# Nanobody swaps at the surface of Pseudaeromonas ZapC

The target was the cell division protein ZapC from Pseudaeromonas, possibly a single domain of it, and the binder was a 126-residue nanobody. Every structure and binding effect described here was computed, not measured.

Target sequence: MILLPDDQWRWCYDEGRDKLLLDLTDEMQFETAYQAKQLSPSARQSHPFSLEDASYYFHLLECIGELPFSEPERVQLVLNAIAFCRFGKPMMPQSWYFKEVGLQPQPPLLGEVFSLIAEQGHGDFLVIEPGDKASVCLFLGDRLPVAEDKCLRQSSVIKVMNNRLVPFHAVSRALMQLA

Starting nanobody: QVQLVESGGGLVQAGGSLRLSCAASGRTSIIIAMGWFRQAPGKEREIVGAIRQGGGSTYYADSVRGRVTISRDYAQNTVYLQMNSLKPEDTAVYYCAAVGYFIIPGSDKAEQYVYWGQGTQVTVSS

Numbering is sequential along each chain and follows no antibody scheme. The starting site on ZapC comprised a loop at Lys99 to Val101, strands carrying Ser115, Ile117, His122 and Asp124, and a largely hydrophobic stretch from Val166 to Leu178. Each round was built on and compared with the parent sequence, the best design up to that point.

## Round 1: G56A and D108N

G56A with D108N was predicted to weaken binding greatly. Binder Gly56 in CDR2 had no stable contact, while Asp108 in CDR3 formed a salt bridge to target Arg164 and a backbone hydrogen bond to Glu100. Neutral asparagine cannot keep a salt bridge, but the variant could not be placed reliably, so the cause remained uncertain.

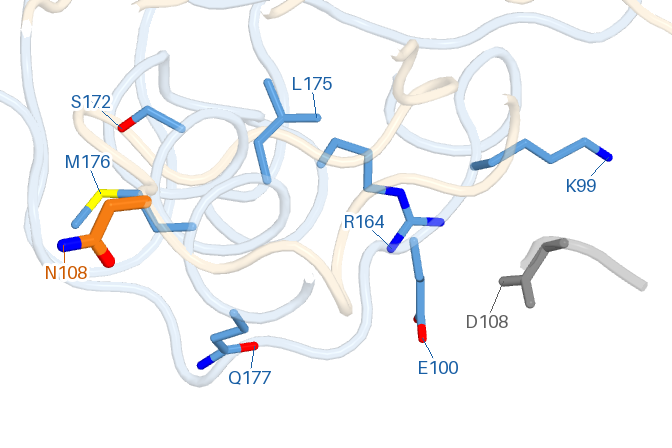
D108N overlaid on the parent pose near target Glu100 and Arg164, with the old side chain gray, the new one orange and target residues blue. Each close-up shows one of several predicted models, with close polar atoms joined by dashes; the text goes by what most predictions agree on, which may be fewer bonds.

## Round 2: I32N, G54K and T58I

The combination of I32N, G54K and T58I was far inferior by the score. Binder Ile32 in CDR1 had rested against target His122, while Gly54 and Thr58 in CDR2 only grazed Asp124 and Phe168, respectively. No dependable binding geometry emerged, possibly because polar asparagine replaced a hydrophobic contact.

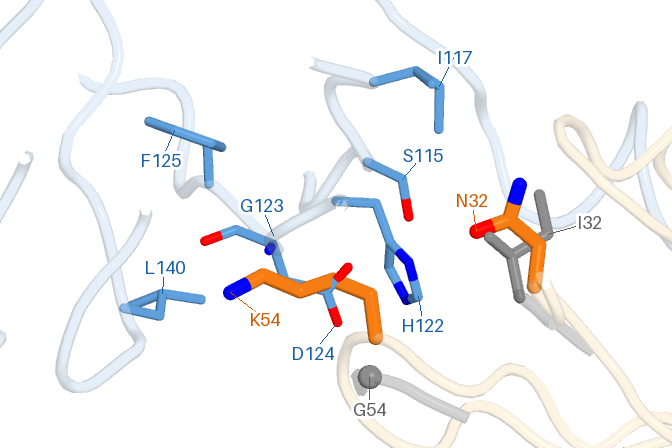
I32N and G54K overlaid on the parent pose near target His122 and Asp124.

## Round 3: R52T, D108Q and A110Y

With R52T, D108Q and A110Y, predicted affinity decreased sharply. Binder Arg52 in CDR2 had formed a salt bridge to target Asp124, hydrogen-bonded to Ser115 and the Val166 backbone, and lain against Phe114 and Phe168. Threonine lacks the reach and charge for this role. The other swaps removed a charge near target Arg164 and added bulk beside Lys99, and the complex was left poorly defined.

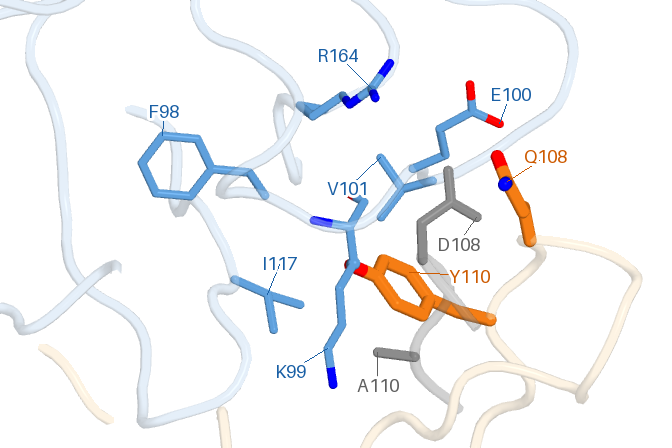
A110Y and D108Q near target Lys99, Glu100 and Arg164.

## Round 4: T58D and D108E

The T58D and D108E variant was expected to be a much weaker binder. Glutamate kept the charge that had paired with target Arg164 but lengthened the side chain, while Asp58 put an acid where the binder had brushed Phe168. Without a trustworthy pose, the two effects could not be separated.

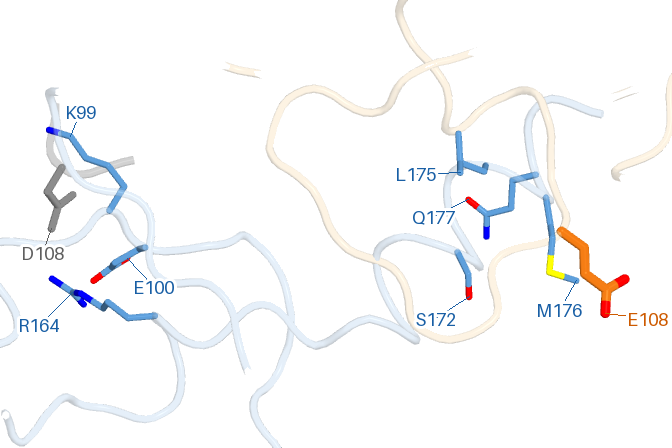
D108E overlaid on the parent pose near target Glu100 and Arg164.

## Round 5: I32F and G35E

I32F with G35E underperformed heavily in silico and gave no settled orientation. The first swap enlarged the residue facing target His122. The second replaced a CDR1 glycine lacking stable target contacts with a charged side chain that may have been hard to accommodate.

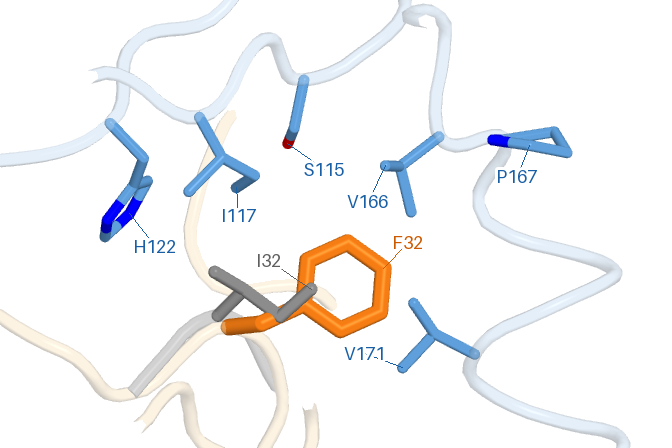
I32F overlaid on the parent pose near target Ile117, His122 and Val171.

## Round 6: G55L and G56S

For G55L with G56S, predicted affinity fell steeply. Binder Gly55 had made a backbone hydrogen bond to target Asp124, and Gly56 had no consistent partner. Glycine permits backbone angles that other residues resist, so losing two in a row may have strained CDR2, although the model was too uncertain to show this.

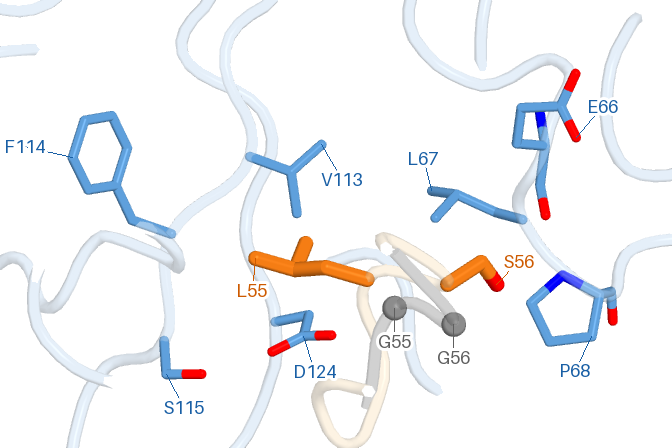
G55L and G56S overlaid on the parent pose near target Leu67, Pro68 and Asp124.

## Round 7: S29A, I103T and D108I

S29A, I103T and D108I together were predicted to weaken binding substantially. The backbone of binder Ser29 had hydrogen-bonded to target His122, a bond alanine could in principle retain. The CDR3 swaps reduced the hydrophobic surface against target Lys99 and removed the acid facing Arg164. No reliable complex was obtained.

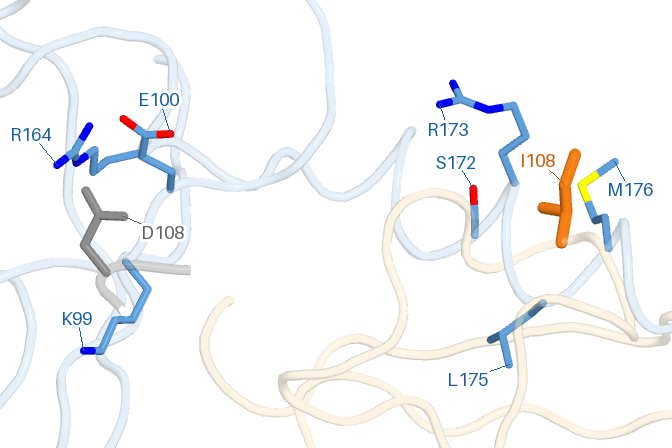
D108I overlaid on the parent pose near target Glu100 and Arg164.

## Round 8: I104D

I104D alone was far inferior by the score, with no convincing placement on ZapC. Binder Ile104 had no lasting target contact, so the contacts did not explain the loss. It may have supported the shape of CDR3 in a way aspartate could not.

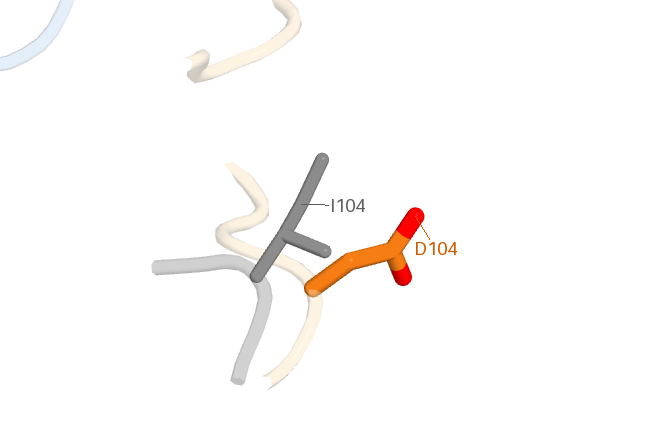
I104D, with no target residue close enough to be drawn.

## Round 9: S57G, S107G and V114P

The variant carrying S57G, S107G and V114P was expected to be a far weaker binder, and its position was unresolved. Binder Ser57 had skimmed target Phe168, the Ser107 backbone had bonded to Lys99, and Val114 had contacted Leu175 and Leu178. Two flexible glycines and a restrictive proline could have disturbed the loops.

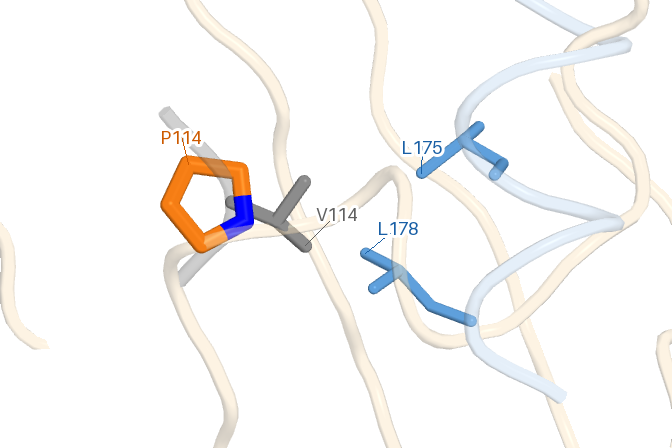
V114P overlaid on the parent pose near target Leu175 and Leu178.

## Round 10: Y101W and S107K

Y101W with S107K underperformed by a wide margin in silico, yielding no credible pose. Binder Tyr101 had nestled among target Val101, Ile117 and Val166, where tryptophan may have been too large. S107K added a positive charge at a position bonded to target Lys99.

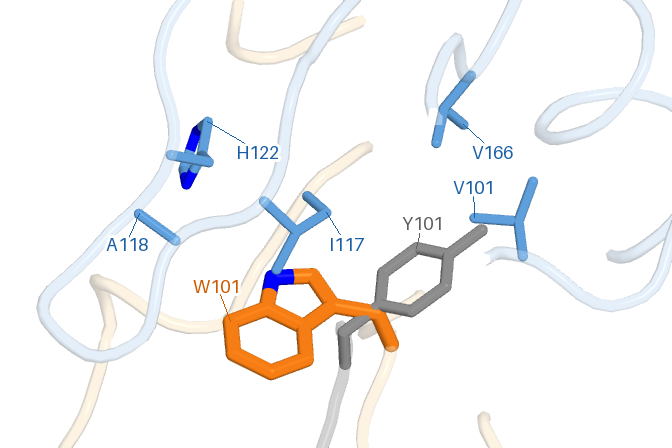
Y101W overlaid on the parent pose near target Val101, Ile117 and Val166.

## Round 11: S29G, I103V and V114A

Predicted affinity decreased markedly with S29G, I103V and V114A. All three shortened binder side chains: Ser29 by target His122, Ile103 against Lys99, and Val114 against Leu175 and Leu178. Reduced hydrophobic contact was plausible, but the variant's arrangement was too doubtful to confirm it. The starting design remained the parent sequence.

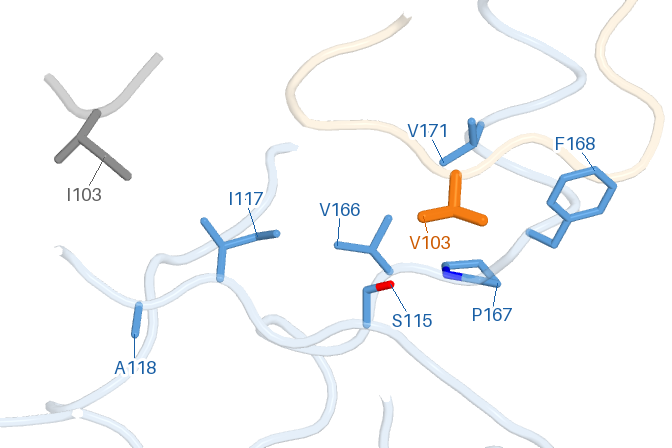
I103V overlaid on the parent pose, with target Ile117, Ala118 and Val166 among the residues drawn.

## Round 12: G55L and Y113K

G55L with Y113K was predicted to strengthen binding and became the parent sequence. In place of glycine's backbone bond to target Asp124, Leu55 lay against Leu67, Pro68, Phe69, Asp124 and Leu140, a mostly nonpolar patch well suited to leucine. Binder Arg52 gained a hydrogen bond to the target's Phe168 backbone, while Ser107 lost its bond to Lys99.

Neither tyrosine nor lysine at binder position 113 made a stable contact. Leu55 was thus the likelier contributor, though it was not isolated. Its different fate in round 6 suggested that the accompanying swap mattered.

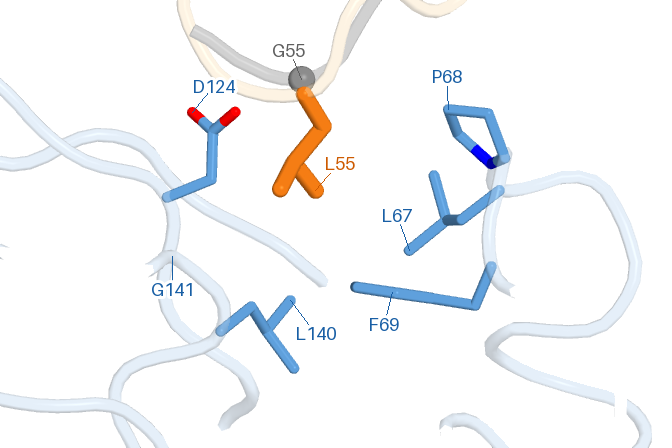
G55L, with the old binder overlaid on the new pose, near target Leu67, Pro68, Phe69 and Leu140.

## Round 13: I103V, P105S and A110V

I103V, P105S and A110V proved far inferior by the score. Binder Val103 kept isoleucine's contact with target Lys99 but not the one with Glu119. Val110 reached target Ile117 yet lost alanine's backbone bond to Glu100, and binder Tyr101 parted from target Val101. Position 105 stayed off the interface. CDR3 appeared to have shifted unfavorably.

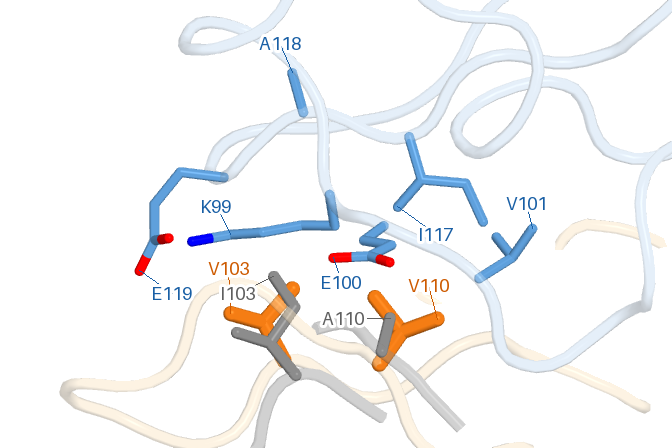
A110V and I103V near target Lys99, Glu100, Ile117 and Glu119.

## Round 14: D108W and Q112A

D108W with Q112A was expected to be a much weaker binder. Trp108 leaned on target Glu100, kept the backbone bond and relieved the like-charge pairing, but gave up the Arg164 salt bridge. Ala112 lost glutamine's marginal contact with target Ala174. New backbone bonds from binder Leu55 to Asp124 and Ser107 to Lys99 apparently did not compensate.

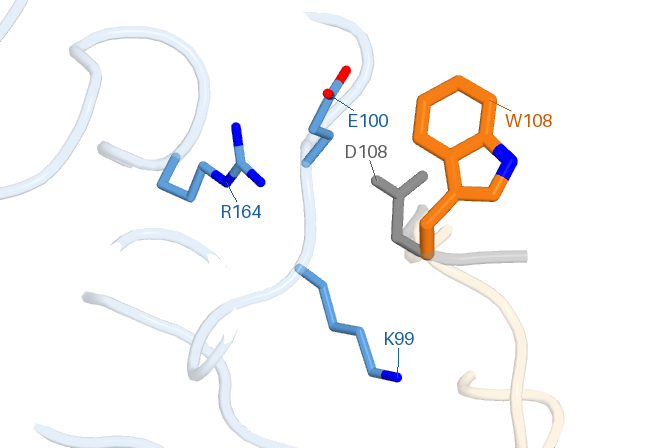
D108W near target Lys99, Glu100 and Arg164.

## Round 15: G56S, D108N and K109G

Combining G56S, D108N and K109G lowered predicted affinity greatly. Binder Asn108 stayed against target Glu100 without the Arg164 salt bridge, and Gly109 removed a positive charge near Glu100, so poorer charge matching was a possible cause. Ser56, like glycine, only grazed target Pro68. Binder Ile103 lost Glu119, although Phe37 reached Leu178 and the Leu55 backbone bonded to Asp124.

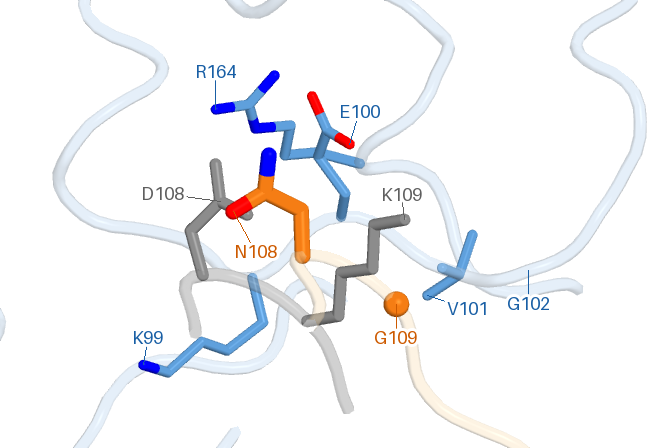
D108N and K109G near target Lys99, Glu100 and Arg164.

## Round 16: Q53L, G54S and K109R

Q53L, G54S and K109R outperformed the parent sequence in silico and were carried forward. Binder Arg109 formed a salt bridge with target Glu100, which lysine had only brushed, and Ser54 turned a glancing contact with His122 into a firm one. Leu53 stayed peripheral to His122, while framework Phe37 gained Leu178. Arginine's reach and serine's added surface may both have helped.

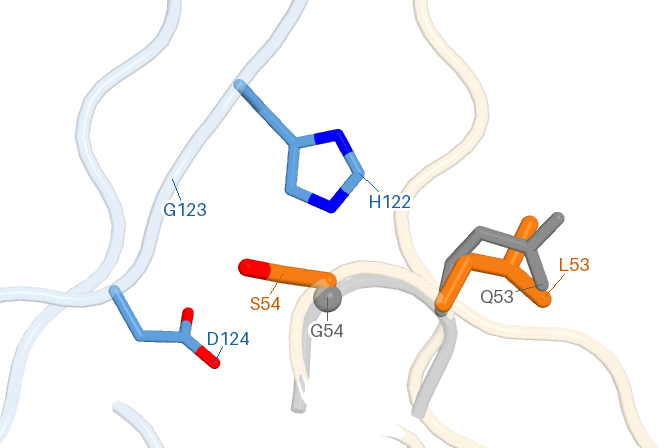
G54S and Q53L near target His122, Gly123 and Asp124.

## Round 17: I32V, G35L and D108L

I32V, G35L and D108L were predicted to weaken binding severely. Binder Val32 retained target His122 but lost Val171, and Leu108 kept only the backbone bond to Glu100, forfeiting the Arg164 salt bridge. Binder Ile30 lost Ile117, Gly121 and His122, suggesting that CDR1 had moved. Leu35 gained firmer contact with target Leu175 and the Ile31 backbone bonded to His122, evidently to insufficient effect.

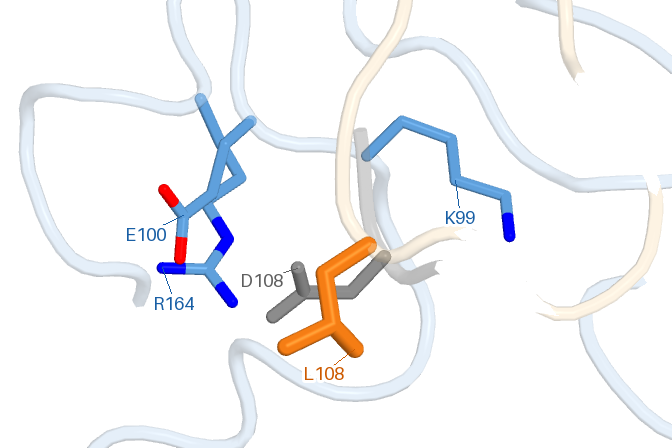
D108L near target Lys99, Glu100 and Arg164.

## Round 18: T28N

With T28N, predicted affinity increased, and the swap was kept. Neither residue at this CDR1 position made a stable target contact, so the contacts offered no explanation. An indirect effect on the loop was possible.

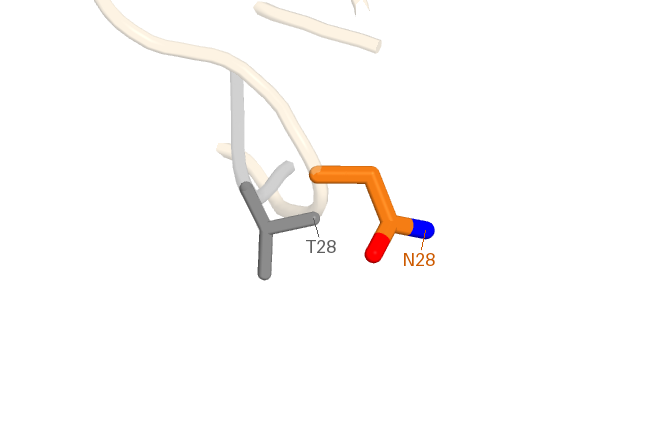
T28N, with no target residue near enough to be shown.

## The resulting design

The best design carried T28N, Q53L, G54S, G55L, K109R and Y113K. It was far superior to the start by the score, and its interface was modelled with confidence.

Final nanobody: QVQLVESGGGLVQAGGSLRLSCAASGRNSIIIAMGWFRQAPGKEREIVGAIRLSLGSTYYADSVRGRVTISRDYAQNTVYLQMNSLKPEDTAVYYCAAVGYFIIPGSDRAEQKVYWGQGTQVTVSS

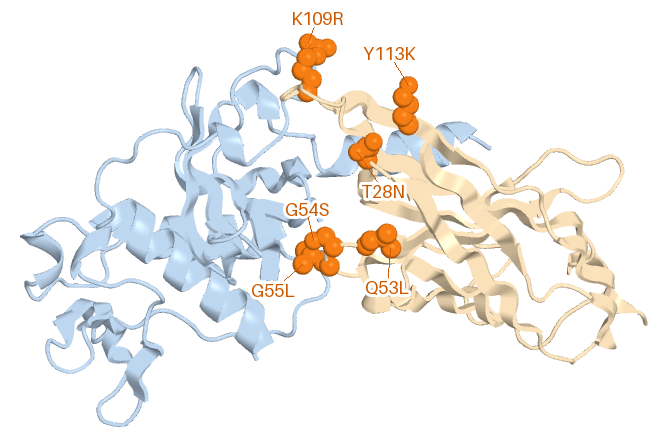
The final complex, with the target pale blue, the binder pale orange and the side chains that differ from the start as orange spheres.

## What the predictions favor against ZapC

The predictions favored a broad hydrophobic interface with a polar anchor. In CDR2, Arg52 supplied a long, positive side chain for target Asp124, Ser115 and Phe168, while Leu55 covered the nonpolar patch around Leu67 and small Ser54 met His122. In CDR1, Ile30 and Ile32 lay over target Ile117 and His122. Nonpolar binder residues Phe37, Ile47, Tyr59, Val99, Val114 and Trp116 covered the target's helical face from Val171 to Ala179.

In CDR3, the models favored aromatic Tyr101 against target Val101, Ile117 and Val166, Ile103 against Lys99 and Glu119, and small Ala110 with its backbone bonded to Glu100. Asp108 and Arg109 were the preferred charged pair, although neither salt bridge persisted in the final model.

Every variant that replaced binder Gly56 or Asp108, altered Ile32, or shortened Ile103 or Val114 was predicted to bind much more weakly. These swaps always came with others, so they are changes to treat cautiously rather than individually proven faults. The one isolated warning was against aspartate at position 104, even though the isoleucine there had no stable contact with ZapC.